# Tuning a minibinder against a cupin domain-containing protein

The target is a cupin domain-containing protein from an unclassified Pseudoxanthomonas.

Target sequence: MHRNVFLAAGALAIAVSVSSSAQDLVKTAGSGAKVILENDQVRVIELTVAPGKSTGTHTHGDHIIYFLTPGEALLTGPGKKPERRNIPQGHIEWASPVTHDTVNAGSAETRTLIIELKKPES

Starting binder: NELEIEIALLEEEIRILELVIPILQNAIEQFQAQLEAAGGADTPEVQEIKRFVAKIKRAKRRLQRILREAKRDLRETKAALAVQRAQ

Computed backbone of the complex, before any changes:
């Protein structure tokens, strides 16, 4: 099984413990996650994170992240020290998800679009 | 009024599609630049980029079709509302 390990992975953690809950972003981010479009091709989530808050630990399939606002993020990957990044408005990032948490380390609310790419059903 | 609600929903769908489709195109362009920089190499990394680009392109084409349909539906619904209000 060879999916995105080196490219989209960045820090892809394949969770073998799928029994109960690959945690969905809408659940982990609560009121900070709003599904603004869903069809058979995509699910688009507007994600709002207040200063000092996080997304909660979650897992995605293939997705694109578009930054509606600039932000300062503290990224914590598996087994790594937290990494601080300054991200400009309009930045596009893509990944196969890792099980990780992202903290808004800035002083302003951040807003992003998460564009999840669905697998075609025929 | 149901027609007014439908118009609002269609306008919001169109707004989101018009936001998302250019983002997908930008992502395609970024990946294609990476493929060009790879100079024709046939590594597992290059093959994964090609697969992801294909997935994004397919999604974009289908969203473009959905956008055209939504715009058509919006025009028809607005026409129906105008008829209703003239009664």
């Amino acid at each position: 099984m060879h999916r995105n390990v080196f490219l989209a992975a960045g820090a892809l953690a394949i969770a073998v413990s799928v029994s109960s809950s690959a945690q969905d972003l809408v659940k982990t981010a609560g009121s900070g996650a709003k599904v603004i479009l869903e069809n058979d091709q995509v699910r688009v989530i507007e994600l709002t994170v207040a200063p000092g808050k996080s997304t909660g630990t979650h897992t995605h399939g293939d997705h694109i992240i578009y930054f509606l606002t600039p932000g300062e993020a503290l990224l914590t990957g598996p087994g790594k020290k937290p990494e601080r990044r300054n991200i400009p408005q309009g930045h596009i990032e893509w990944a196969s998800p890792v099980t990780h948490d992202t903290v808004n380390a800035g002083s302003a609310e951040t807003r992003t679009l998460i564009i999840e790419l669905k697998k075609p059903e025929s | 009024n149901e027609l007014e609600i439908e118009i609002a929903l269609l306008e919001e769908e169109i707004r989101i599609l018009e936001l998302v489709i250019p983002i997908l195109q930008n992502a395609i362009e970024q990946f294609q630049a990476q493929l060009e920089a790879a100079g024709g190499a046939d590594t597992p990394e290059v093959q994964e980029i090609k697969r992801f680009v294909a997935k994004i392109k397919r999604a974009k084409r289908r969203l473009q079709r959905i956008l055209r349909e939504a715009k058509r539906d919006l025009r028809e619904t607005k026409a129906a509302l105008a008829v209703q209000r003239a009664q």

All structures and changes in binding described here are computed, not measured.

## Variant 1

Q: Would the binder substitutions E48→D and L63→I likely compromise its hold on the target?

A: Yes, they likely would. Binder I63 meets target V42 as leucine did, D48 grazes target W94 where glutamate had no stable partner, and the binder shifts. Isoleucine's branch near the backbone may fit less well, but the two effects cannot be separated. The starting binder remains the working design.

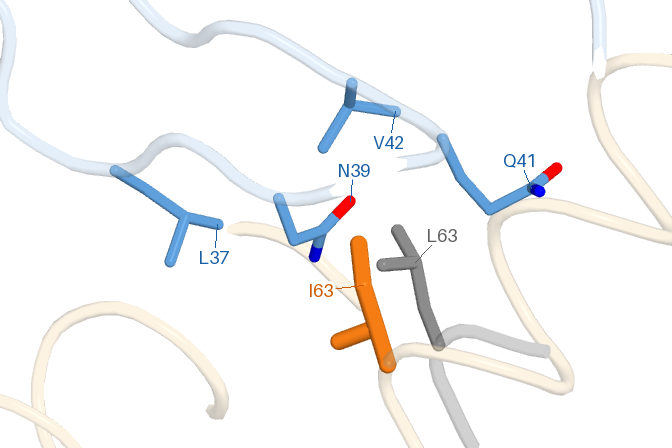
L63→I beside target L37, N39, Q41 and V42, with the old side chain gray, the new one orange and target residues blue. In every panel, a dashed line is a polar contact in that particular model; the text counts only contacts that most of the models share.

## Variant 2

Q: Is the A27→E variant expected to keep, gain or lose binding?

A: It is likely to lose a great deal, and is discarded. Binder A27 lightly touches target I64 and I92, and with glutamate the binder cannot be placed reliably. Burying a negative charge against these hydrophobic residues is probably costly.

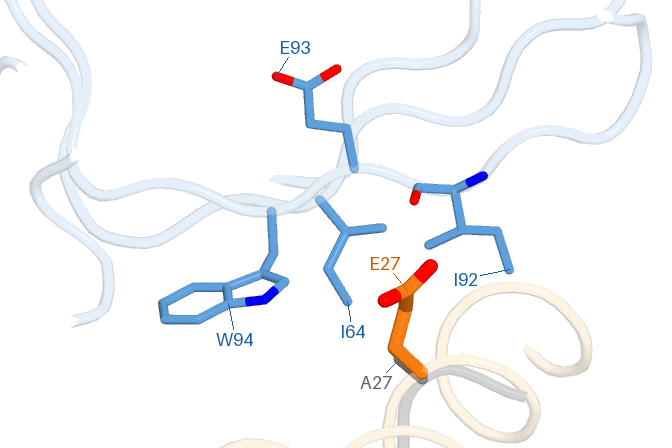
A27→E laid onto the earlier pose, near target I64, I92, E93 and W94.

## Variant 3

Q: How does the variant with P44→Q and I56→Q bind compared with the working design?

A: It is predicted to bind far more weakly, and is dropped. Binder position 44 has no lasting contact either way. Binder I56 rested on target I64, whereas Q56, in a different binding arrangement, lies against target E93 and W94 and hydrogen-bonds to the W94 backbone. That bond may be poor compensation for a hydrophobic side chain.

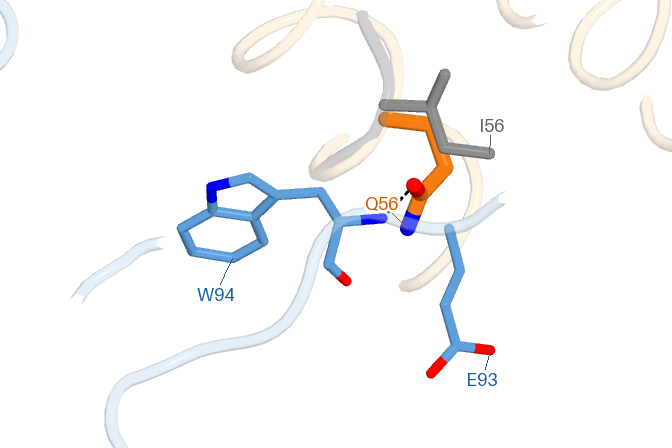
I56→Q near target E93 and W94, with the old binder laid onto the new pose.

## Variant 4

Q: Is predicted binding lower or higher after I23→L and E48→R?

A: Lower, so neither is kept. Binder L23 retains isoleucine's partners, target Y66 and I115, and R48 adds a contact with target W94. These contacts do not explain the loss.

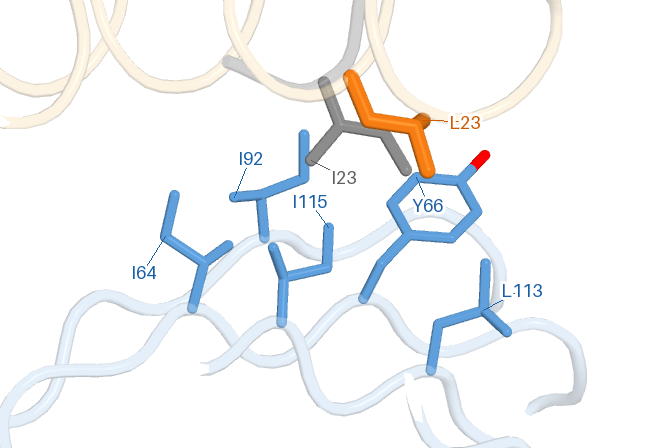
I23→L among target I64, Y66, I92, L113 and I115.

## Variant 5

Q: Would N26→D and A59→W likely compromise the binder's hold?

A: Yes, probably severely, and both are discarded. Binder position 26 stays on target I92, but now brings a charge to it. Binder A59 only brushed target Q41 and L117, while W59 presses on L117, K119 and P120.

The binder shifts, perhaps to accommodate the large ring. Its I56 gains target W94 and its R62 and I66 make new contacts with target Q41, but its V20 leaves target V44 and its F52 leaves target D62 and L117.

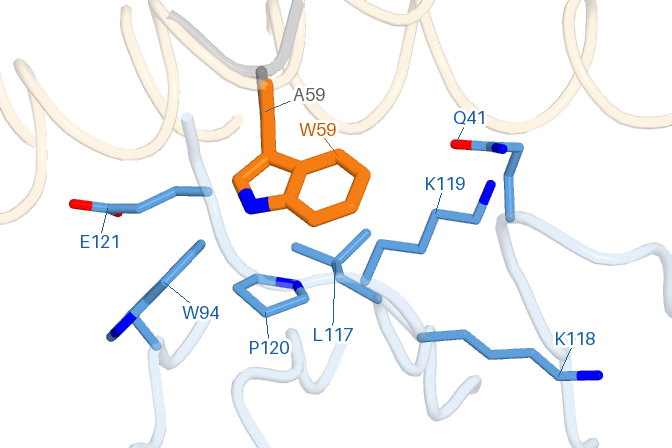
A59→W near target Q41, L117, K119 and P120, with the old binder laid onto the new pose.

## Variant 6

Q: Should we expect I49→V to keep, gain or lose binding?

A: It is likely to keep it. Neither side chain engages the target consistently, which may be why trimming it matters little, although binder R58 loses contact with target P120. The working design is unchanged.

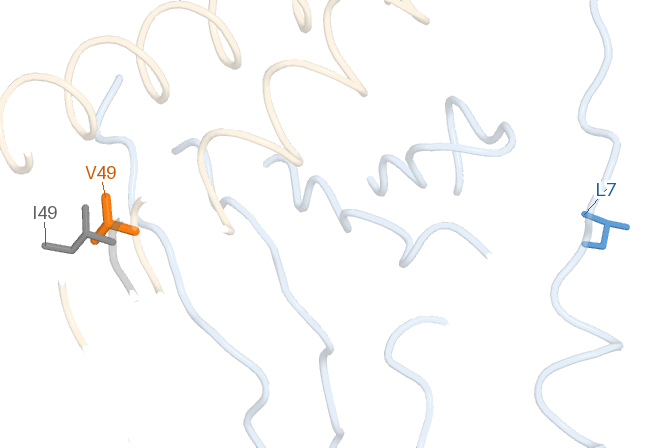
I49→V shown with target L7.

## Variant 7

Q: How does the A59→K variant bind compared with the working design?

A: It is predicted to bind more tightly. Where alanine hardly reached target Q41 and L117, lysine lies against both and hydrogen-bonds to Q41 and the backbone of target K118. Its flexible carbon chain and polar tip seem to suit this mixed surface, even though binder R58 leaves target P120. K59 joins the working design.

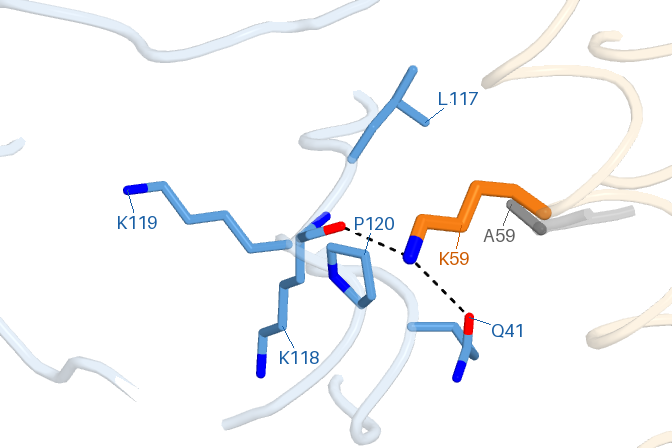
A59→K beside target Q41, L117 and K118.

## Variant 8

Q: Is predicted binding lower or higher after R62→Q?

A: Neither; it is essentially the same. Binder Q62 still leans on target Q41 but lacks arginine's hydrogen bond to it, suggesting that this bond contributes little. The working design retains R62.

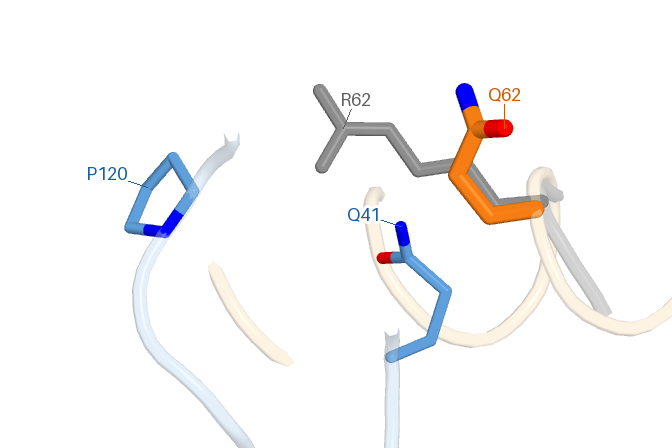
R62→Q near target Q41 and P120.

## Variant 9

Q: Would I16→F and L63→Q likely loosen the binder's hold?

A: Yes, a large loss is predicted, so neither is adopted. Binder I16 covered target I36 and L37, but F16 meets only I36. Binder Q63 keeps target V42 and trades leucine's packing against target Q41 for a hydrogen bond to N39. Poorer hydrophobic packing at either position could be responsible.

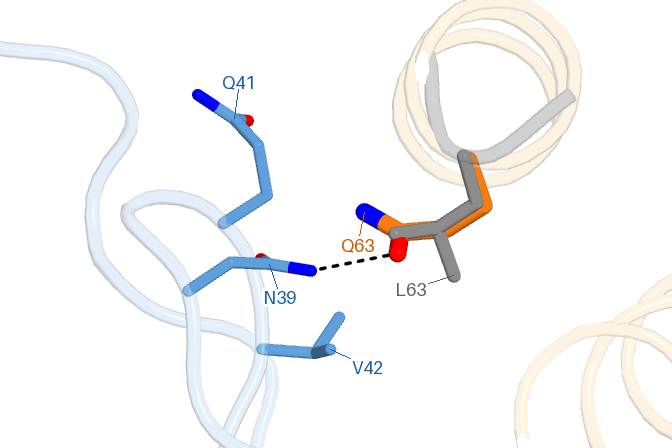
L63→Q beside target N39, Q41 and V42.

## Variant 10

Q: Is the I49→S variant expected to keep, gain or lose binding?

A: It probably keeps it. In the current working design, binder I49 rests against target W94, which the smaller serine scarcely reaches. This particular contact appears dispensable, but with nothing gained, I49 stays.

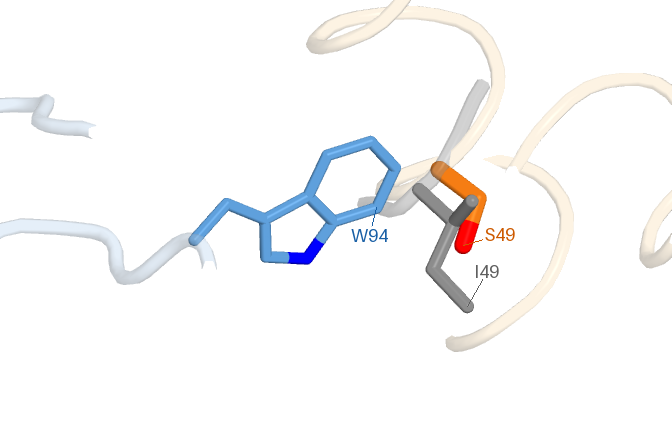
I49→S beside target W94.

## Variant 11

Q: How does the Q34→K variant bind relative to the working design?

A: It is predicted to bind about equally well, and is not adopted. Binder Q34 only skims target W94 and lysine finds no regular partner, so there was probably little to lose.

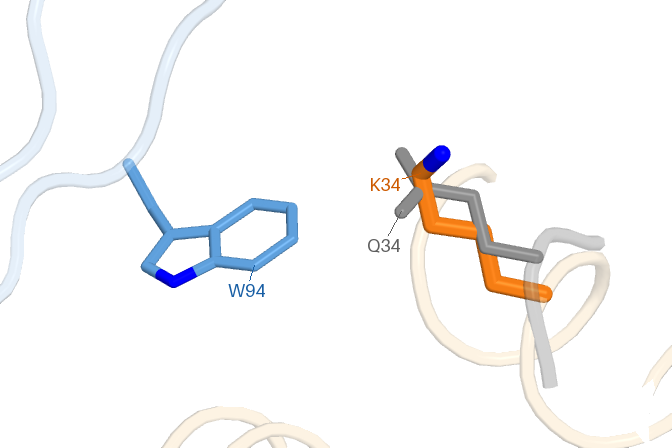
Q34→K near target W94.

## Variant 12

Q: Is modelled binding lower or higher after I56→L?

A: Neither. Leucine sits on target I64 as isoleucine did, preserving the hydrophobic contact. Elsewhere, binder L9 meets target L7, and binder E13 touches target V5 and forms a salt bridge with target R3, without evident benefit. I56 stays.

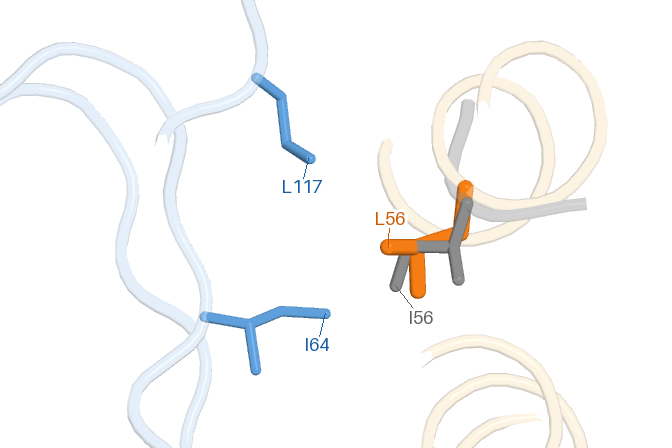
I56→L near target I64 and L117.

## Variant 13

Q: Would A27→I and L63→T likely compromise the binder's hold?

A: Yes, probably badly, and both are dropped. No dependable bound arrangement emerges. Previously, binder A27 grazed target I64 and I92, and L63 lay against target Q41 and V42. Both replacements branch close to the backbone, which can be awkward in a helix, and threonine also offers less hydrophobic surface. Either could contribute.

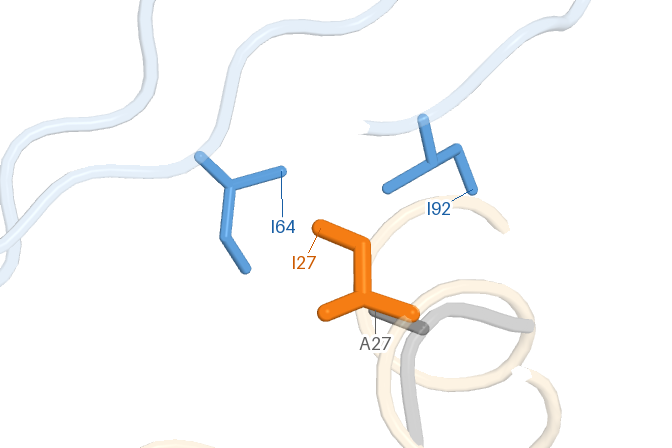
A27→I laid onto the earlier pose, near target I64 and I92.

## Variant 14

Q: Should we expect K59→D with R62→Q to keep, gain or lose binding?

A: A large loss is likely, so the working design stands. The binder's placement becomes uncertain. R62→Q alone made little difference in variant 8, which points to K59→D. Aspartate is short and negative, and cannot donate the hydrogen bonds that lysine's tip offers near target Q41 and K118.

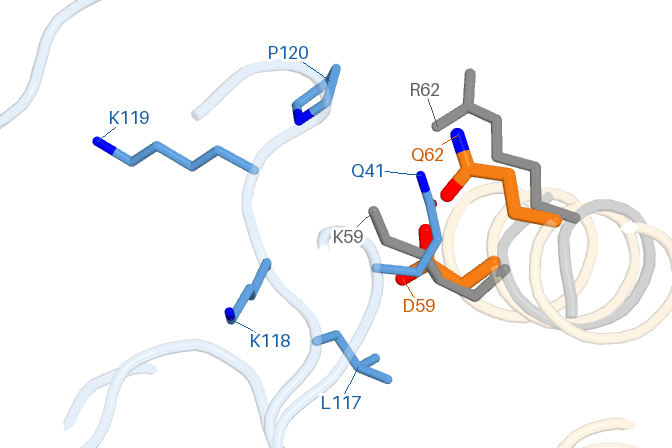
K59→D and R62→Q laid onto the earlier pose, near target Q41, L117 and K118.

## Variant 15

Q: How does the variant with P22→W and F52→K bind compared with the working design?

A: It is predicted to bind more tightly. Binder P22 had no stable partner, whereas W22 lies against target Y66. Removing proline may also steady the first helix.

Binder F52 touched target D62, H63, I64, W94 and L117, of which K52 keeps only W94. Binder I56 gains target W94, and K59 bonds to the backbone of target Q41. Meanwhile, binder R51 loses a salt bridge to target D62, and K55 a hydrogen bond to the backbone of target L117. Neither substitution can be credited alone, and both are carried forward.

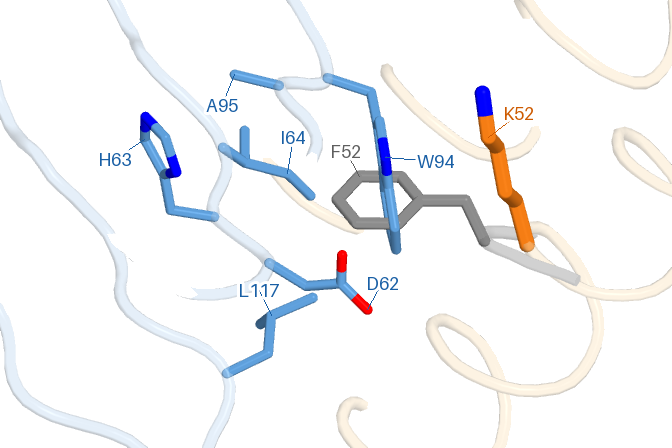
F52→K among target D62, H63, I64, W94 and L117.

## Variant 16

Q: Is predicted binding lower or higher after A27→M and K55→W?

A: Higher. Where binder A27 brushed target I64 and I92, M27 nestles against I64, E93 and W94. Uncharged and unbranched, methionine may adapt here more easily than glutamate or isoleucine. Binder W55 replaces lysine's salt bridge to target D62 with packing, and still touches target W94 and L117.

Binder W22 also gains target I92, and binder Q30 hydrogen-bonds to that residue's backbone, while binder I56 leaves target I64. Both substitutions enter the working design, their separate contributions unknown.

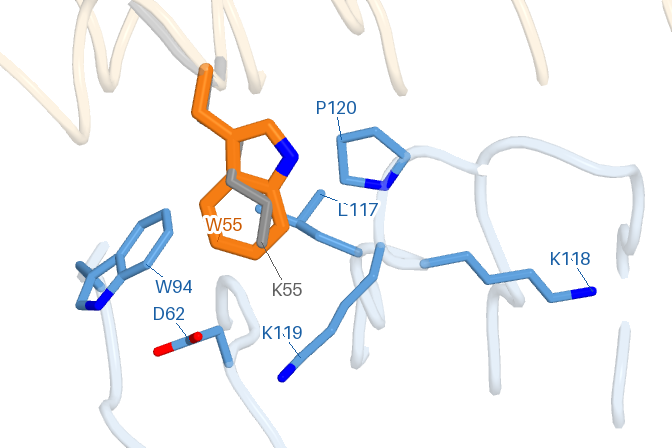
K55→W near target D62, W94 and L117, with the old binder laid onto the new pose.

## Variant 17

Q: Would K59→A likely compromise the binder's hold?

A: Unlikely; the hold probably stays the same. Alanine gives up lysine's hydrogen bonds to target Q41 and K118, and only grazes target Q41, V42 and L117. The binder shifts and its L63 leaves target Q41, but its L24 gains target I115, its M27 gains target I92, and its W55 bonds to the backbone of target K118.

These gains may compensate, suggesting that lysine's earlier advantage depended on its neighbours. The working design retains K59.

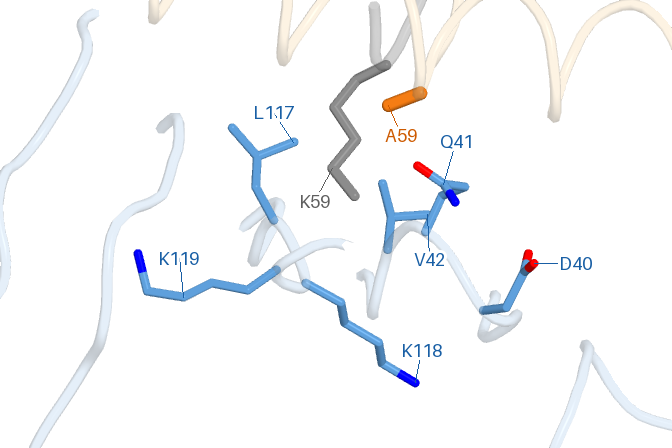
K59→A near target Q41, V42, L117 and K118.

## Variant 18

Q: Is the variant with I16→Y and I66→Y expected to keep, gain or lose binding?

A: It is likely to keep it. Binder Y16 holds target I36 but loses L37, and binder K59 slips off target L117. Binder I66 only skimmed the target, whereas Y66 lies against target N39 and Q41 and hydrogen-bonds to D40. Gains and losses may cancel, and neither substitution is adopted.

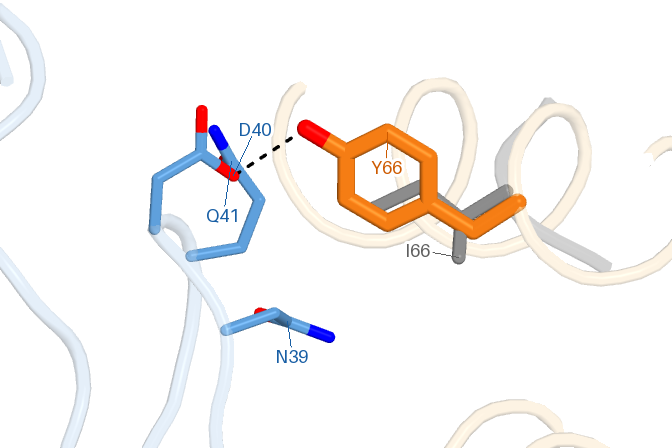
I66→Y beside target N39, D40 and Q41.

## The resulting design

The best design is variant 16, which carries P22→W, A27→M, F52→K, K55→W and A59→K. It is predicted to bind far better than the starting binder, with a confidently modelled interface.

Final binder: NELEIEIALLEEEIRILELVIWILQNMIEQFQAQLEAAGGADTPEVQEIKRKVAWIKRKKRRLQRILREAKRDLRETKAALAVQRAQ

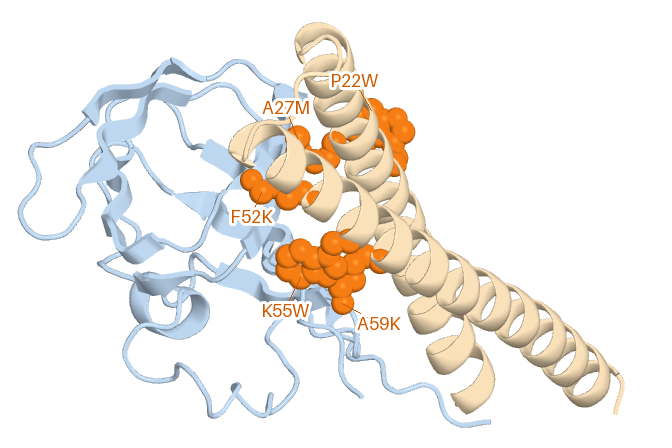
The final complex, with the target pale blue, the binder pale orange and side chains that differ from the start as orange spheres.

## What this target wants

The predictions favor two helices presenting largely hydrophobic side chains to the target's strands. On the first, aliphatic I16, L19, V20 and I23 cover target I36, L37, V44, L113 and I115. Aromatic W22 meets target Y66 and I92, and flexible M27 reaches target I64 and W94.

On the second helix, K52, W55 and I56 gather around target W94, and L63 covers target V42. The choices at binder positions 22 and 52, and at 27 and 55, are supported only as pairs. Isoleucine and leucine both serve at position 56. Lysine suits position 59, between target Q41 and K118, though alanine does as well in the final setting.

The predictions disfavor acidic residues at binder positions 27 and 59. Paired substitutions also suggest avoiding isoleucine at 27, glutamine at 56, tryptophan at 59, and polar or beta-branched replacements for L63. Overall, they favor preserving close hydrophobic packing, since an added contact or hydrogen bond does not reliably improve predicted binding.